Nanobody edits at a charged, mostly helical site on mouse Fgd5

The site considered here on mouse FYVE, RhoGEF and PH domain-containing protein 5 (Fgd5) posed a problem of mixed chemistry. Its helices and a neighbouring loop presented nonpolar side chains among acidic, basic and amide groups. A binder to such a surface has to cover the greasy patches while compensating the polar groups for the water it displaces.

The target sequence: RALVIAQELLSSEKAYVQMLQHLSLDFHGAVLRALENVEQEGREPLAQEELRQGLRELPAICDLHQGILESLEQRLGDCGEGQPQVADIFLAREQEFEHHAAHILQFDRYLGLLAESCLLSPRLATTVREFEQSSQGGGQSMKHRMLRVVQRLFQYQVLLTDYLNNLCPDSAEYDNTQSALTLISKVTDRANES

The starting design, a 123-residue nanobody (VHH): QLQLVETGGGLVKPGGSLRLSCVVSGFTFSRYWMAWVRQAPGKELEWVSSISSGGSYTYYEDSVKGRFTISTDNAKNTLYLQMSSLKPEDTAVYYCARESLYDRTLDEYFDHWGQGTQVTVSS

All structures and shifts in binding came from computation, not from experiment. Residues are numbered sequentially along each chain, with no antibody numbering scheme. Every edit was to the binder, mostly in its three binding loops, CDR1 to CDR3, and each variant was built on the best design so far.

The first variant was W33->N + D103->N + D107->S + Y109->E. In CDR1, W33 had rested against target L147, Q151 and F154. In CDR3, D103 had formed a salt bridge with target R148, D107 had hydrogen-bonded to the backbone of target Q136, and Y109 had lain along target Q140, H144 and R148. For these edits, predicted binding to the target was steady, and the starting design was retained. The binder shifted its pose. N33 hydrogen-bonded to target Q151, N103 gave up the salt bridge, S107 bonded through its backbone to target S135 and Q136, and E109 paired with target R145. New polar contacts may have offset the lost aromatic packing, although the movement made individual effects hard to read.

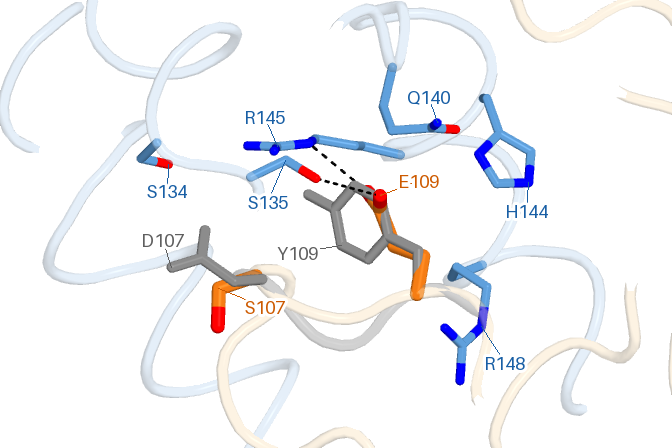
Y109->E and D107->S near target S135, H144 and R145, with the old binder laid onto the new pose, old side chains in gray, new ones in orange and target residues in blue. Throughout, dashed lines are the polar contacts of just the one model drawn; the text goes by what most predictions agree on, which may be fewer bonds.

The next variant was Y57->H + L101->I + D103->E + T105->S + L106->F. Y57 in CDR2 had touched target F154 and N192. In CDR3, the L101 backbone had bonded to target Q155, D103 had paired with target R148, T105 had grazed target A15, and L106 had leaned on target M19. After these edits, the binder was predicted to hold the target more tightly than the starting design did, and this became the best design so far. H57 hydrogen-bonded to target S194 and the backbone of target A191, while I101 settled against target Q155, V158 and L159. E103, S105 and F106 kept their predecessors' partners. A branched side chain on the target's valine and leucine patch plausibly helped, but no edit could be credited separately.

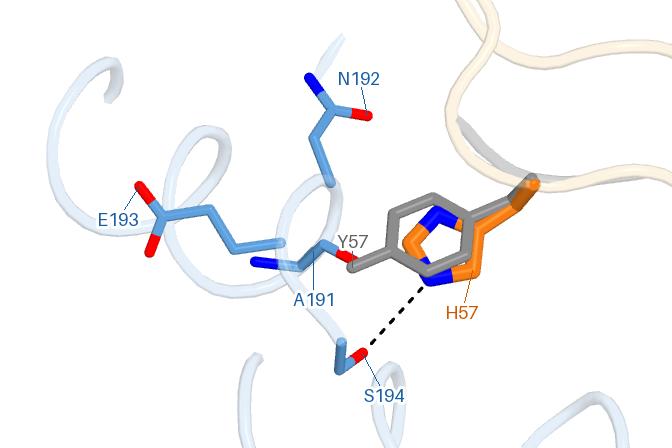
Y57->H beside target A191, N192 and S194, with the old binder laid onto the new pose.

F106->E + D107->Y altered neighbouring CDR3 residues. F106 had rested on target M19, and D107 now only brushed target Q136 and G137. The prediction classed this variant as affinity-neutral, and it was set aside. E106 hydrogen-bonded to target H22, and Y107 lay against target Q136 and G137 with a hydrogen bond to the glutamine. These gains may have balanced the lost packing on target M19 and, elsewhere, on target L159 and Q140.

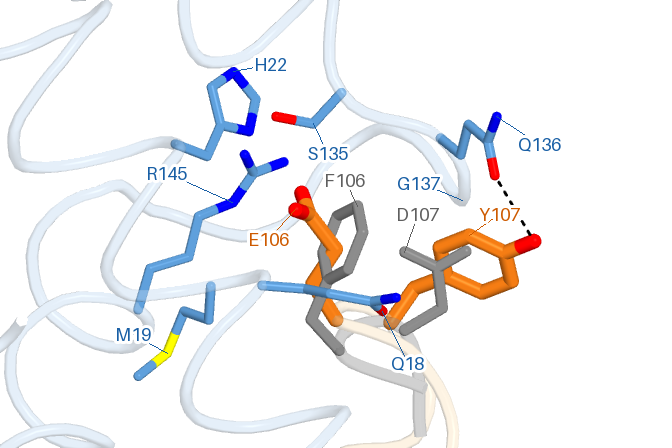
F106->E and D107->Y with target M19, H22, Q136 and G137.

A35->H + H57->Y + I101->V involved all three loops. A35 in CDR1 had made no lasting contact, H57 had bonded to target A191 and S194, and I101 had covered target Q155, V158 and L159. For this combination, computed binding stayed level, so the edits were not kept. H35 scarcely reached target Q151. Y57 met target L105, F154 and A191 and bonded to the backbone of target T188, while V101 still covered target V158 and L159. Binder E99 lost its links to target H144 and R148, which may have cancelled any benefit from the larger ring at binder position 57.

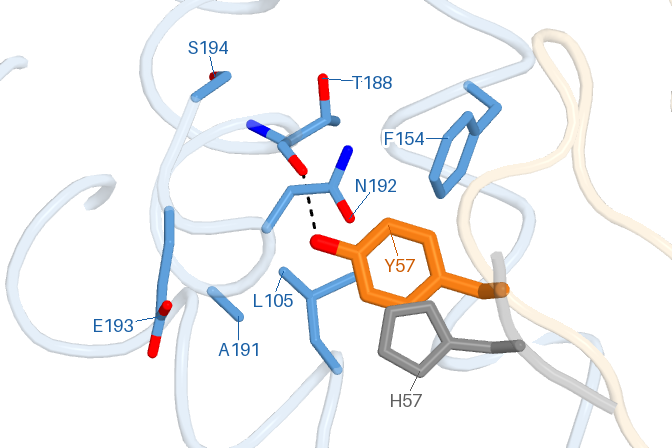
H57->Y among target L105, F154, T188 and A191.

In I101->V + E103->M, the isoleucine had sat on target Q155, V158 and L159, and the glutamate had paired with target R148. After these edits, the binder was expected to hold on about as tightly as the best design so far, which stayed in place. V101 touched the same residues as the isoleucine. M103 exchanged the salt bridge for packing against target S12, A15 and Y16, suggesting that a flexible nonpolar chain could be a fair substitute for a charge here.

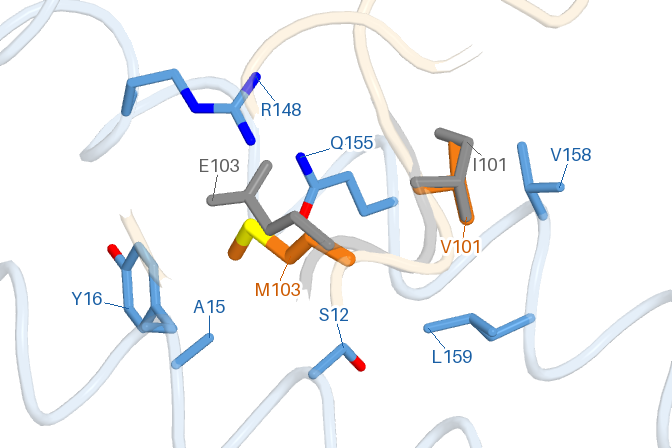
I101->V and E103->M with target A15, Y16, R148, V158 and L159.

H57->Y + F106->W enlarged two rings. H57 had engaged target A191, N192 and S194, and F106 had contacted target M19. The variant was classed as affinity-neutral in the model and was not carried forward. Y57 stayed against target A191 and N192, bonding to the latter's backbone, and W106 spanned target M19 and H22. Binder R31 and Y109 each lost some contact, so the extra ring surface may simply have redistributed the packing.

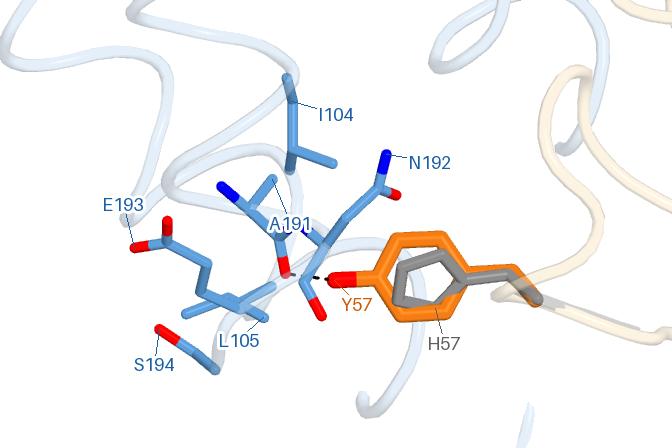
H57->Y near target A191, N192 and S194.

I101->R put a long, positively charged side chain where isoleucine had lain on target Q155, V158 and L159. For this edit, predicted binding was far lower, and the isoleucine stayed. R101 formed a salt bridge with target D162 but no longer covered target L159. Binder Y32 came away from target V158, and binder S56 and H57 lost hydrogen bonds to target N192 and A191, respectively. The likely lesson was that a new ion pair could not repay the cost of drawing a charge out of water onto a nonpolar patch and disturbing the other loops.

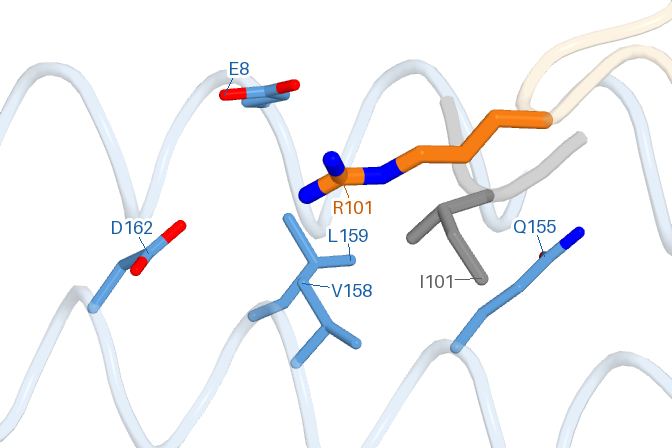
I101->R with target Q155, V158, L159 and D162.

I101->V + F106->E replaced the same isoleucine on target Q155, V158 and L159, along with the phenylalanine on target M19. After these edits, the modelled binder held on slightly more tightly than the best design so far, and it took over that role. V101 preserved the isoleucine's contacts. E106 lay along target Q18 and M19 and hydrogen-bonded to the methionine's backbone. Valine may have fitted a little more easily, or glutamate may have suited the partly polar surroundings. Each edit had already appeared in a neutral variant, and the small gain could not be assigned to either.

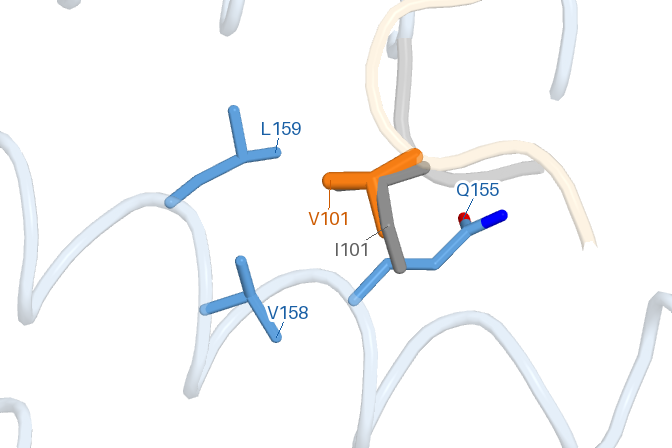
I101->V against target Q155, V158 and L159.

T28->K + H57->Y + E106->F followed. T28 in CDR1 had no stable partner, H57 by now only skimmed target A191 and N192, and E106 had contacted target Q18 and M19. The computed classification was affinity-neutral, leaving the best design so far unchanged. K28 found no partner either, Y57 closed onto target A191 and N192, and F106 covered the same residues as the glutamate. The surface around target M19 seemed to have little preference between a ring and an acid.

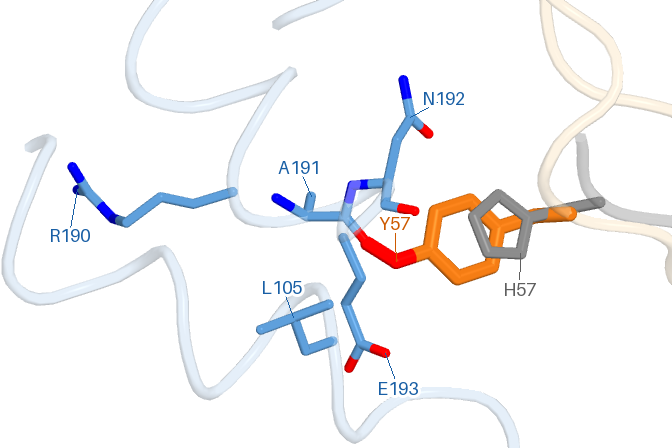
H57->Y beside target L105, A191 and N192.

In H57->Y + R104->K + E106->W, the histidine had lightly touched target A191 and N192, the CDR3 arginine had formed a salt bridge with target E8, and the glutamate had rested on target Q18 and M19. For this set, binding was predicted to remain steady, and none of the edits was adopted. K104 lost the salt bridge and merely grazed target A15. Y57 reached target F154 and bonded to the backbone of target A191 and N192, while W106 spread over target M19, H22 and R145. Either the added contacts made up for the ion pair, or that pair had contributed little.

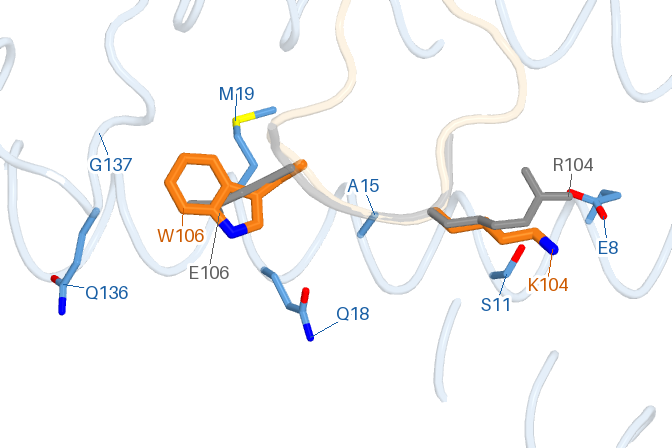
E106->W and R104->K with target E8, A15, Q18 and M19.

E99->T + S105->R + E106->H + D107->T lay wholly in CDR3. E99 had hydrogen-bonded to target H144 and paired with target R148, and E106 had lain on target Q18 and M19. S105 and D107 had made only glancing contact with target A15 and Q136, respectively. After these edits, the binder was predicted to hold on far more loosely than the best design so far, and the variant was dropped. It could not be placed reliably on the target, so no new contacts could be read. Removing three acids and adding an arginine may have made the loop too positive for a site containing target K143, R145 and R148.

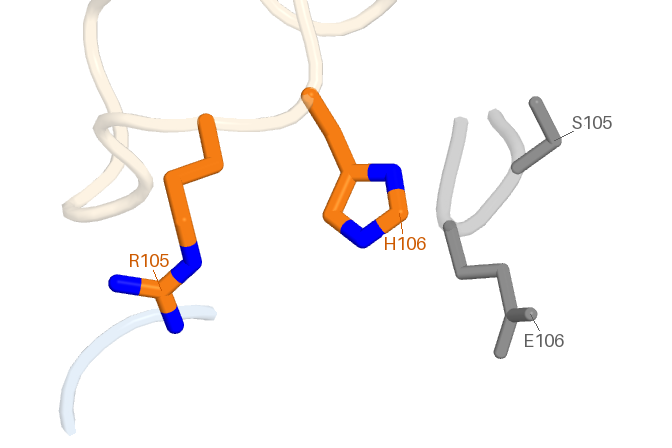
E106->H and S105->R, with the old binder laid onto the new pose and no target residue near enough to be drawn.

E99->T + V101->W + Y102->K + E103->W + F110->Q also reworked CDR3. Both glutamates had paired with target R148, and V101 had covered target Q155, V158 and L159. Y102 had touched target E8 and L159 and bonded to target D162, while F110 had leaned on target H144. The prediction classed this variant as strongly affinity-reducing, and it was discarded. Its position on the target was too uncertain for contacts to explain the result. Lost acids, lost aromatic contacts and crowding by the tryptophans were all plausible causes. This variant and the preceding one shared E99->T, but that edit was never tried alone.

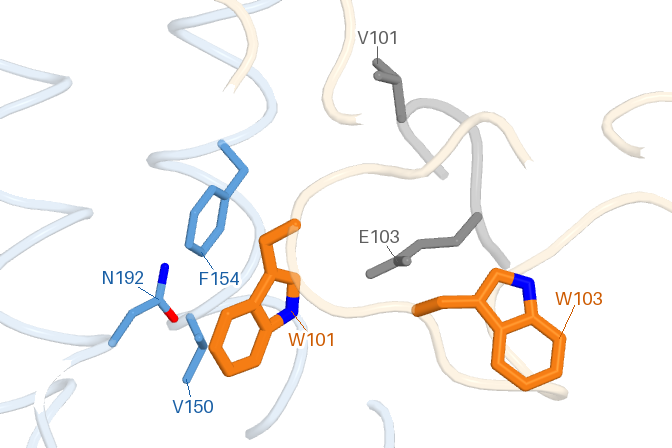
V101->W and E103->W with target V150, F154 and N192, the old binder laid onto the new pose.

S53->P + H57->Y + K65->Y + E103->M + D107->H ranged across the binder. In CDR2, S53 had just reached target F154, and H57 had skimmed target A191 and N192. Framework K65 had sat near the like charge of target K143. In CDR3, E103 had touched target S12 and paired with target R148, and D107 had brushed target Q136. For these edits, predicted binding was higher, making this the best design so far. P53 and Y57 both pressed on target F154, and the tyrosine also met target I104 and bonded to target A191 and N192. M103 lay on target A15 and Y16, H107 rested on target Q136, and Y65 had no lasting contact. Binder S100 gained a hydrogen bond to target R148, while binder R104 lost its salt bridge to target E8. Broader nonpolar coverage and relief of the lysine repulsion probably contributed, in unknown shares.

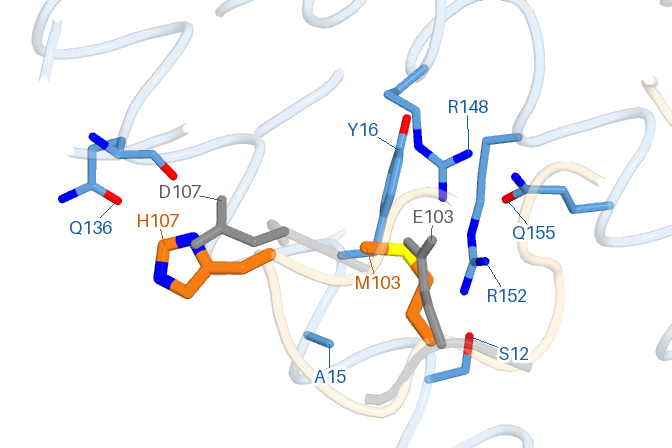
E103->M and D107->H with target S12, A15, Y16, Q136 and R148.

Y57->H changed only the CDR2 tyrosine, which had touched target I104 and F154 and bonded to target A191 and N192. After this edit, the binder was expected to hold on about as tightly as the best design so far, and the tyrosine was kept. H57 preserved the hydrogen bonds to the backbone of target A191 and N192 but left target I104 and F154. Elsewhere, binder R31 lost its salt bridge to target D162, while framework L45 and W47 gained contact with the target loop. Either polar ring apparently served, so tyrosine alone was unlikely to explain the preceding gain.

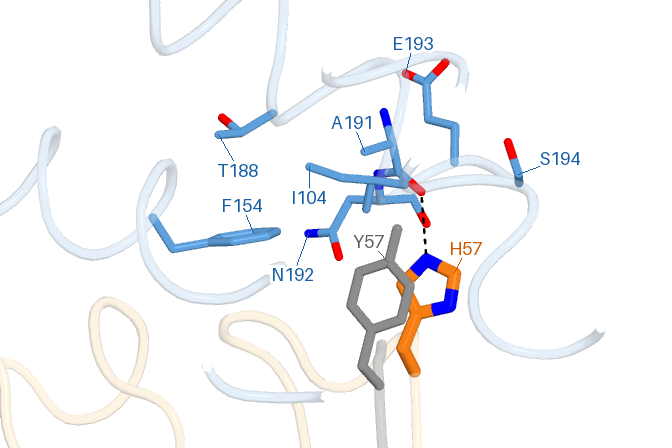
Y57->H among target I104, F154, A191 and N192.

Y65->K + V101->I restored two earlier residues. Framework Y65 had lacked a steady partner, and V101 had covered target Q155, V158 and L159 while bonding through its backbone to target S12. The variant was classed as affinity-reducing in the prediction and was not kept. K65 again stood near target K143, and I101 touched target Q155 and V158 without the contacts to target L159 and S12. Binder E106 slipped off target Q18, though binder R104 regained target E8. Renewed repulsion, a poorer fit of isoleucine in this setting, or both could have accounted for the loss.

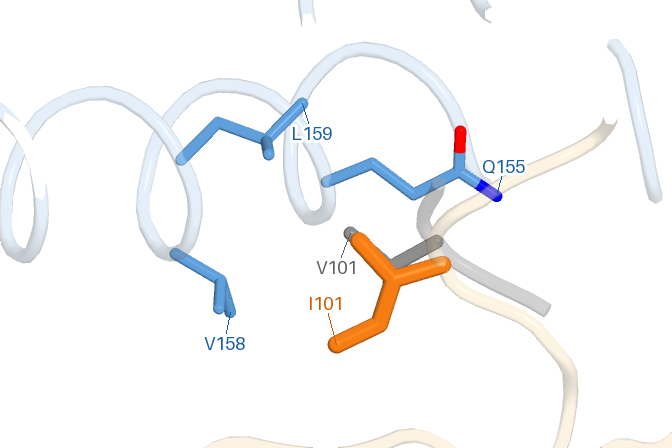
V101->I against target Q155, V158 and L159.

The best design overall was therefore the one produced by S53->P + H57->Y + K65->Y + E103->M + D107->H. Relative to the start it carried S53->P + K65->Y + L101->V + D103->M + T105->S + L106->E + D107->H, with position 57 back at tyrosine. It was predicted to bind far better than the starting design, and its interface was modelled with confidence.

The final sequence: QLQLVETGGGLVKPGGSLRLSCVVSGFTFSRYWMAWVRQAPGKELEWVSSISPGGSYTYYEDSVYGRFTISTDNAKNTLYLQMSSLKPEDTAVYYCARESVYMRSEHEYFDHWGQGTQVTVSS

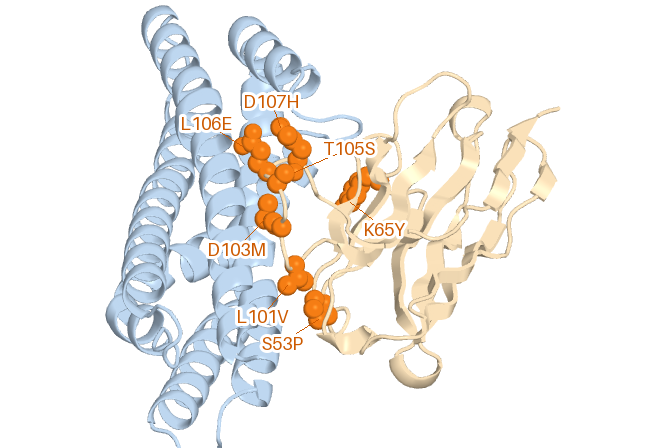
The whole final complex, with the target in pale blue, the binder in pale orange and the side chains that differ from the start as orange spheres.

Taken together, the predictions favored a binder that covered the target's nonpolar patches and met the nearby charges with complementary groups. Binder W33, P53, Y57 and Y59 supplied rings for the surface around target L147 and F154, and binder W47, Y109 and F110 gathered around target H144. Binder E99 and D62 offered acids to target R148 and K143, respectively, while binder R31 and Y102 engaged target D162. Most of these roles were read from the modelled structure and were not tested singly.

Among the edited binder positions, the predictions favored a compact, branched nonpolar residue such as valine at 101, a hydrogen-bonding ring at 57 and, tentatively, an uncharged residue at 65. Position 103 accepted an acid or methionine, and 106 and 107 tolerated varied chemistry. The clearest thing to avoid was arginine at 101, even with a salt bridge on offer. With less certainty about the individual causes, the predictions also argued against a positive charge beside target K143 and against sweeping CDR3 changes that removed E99 and other acids while adding bulky or basic side chains.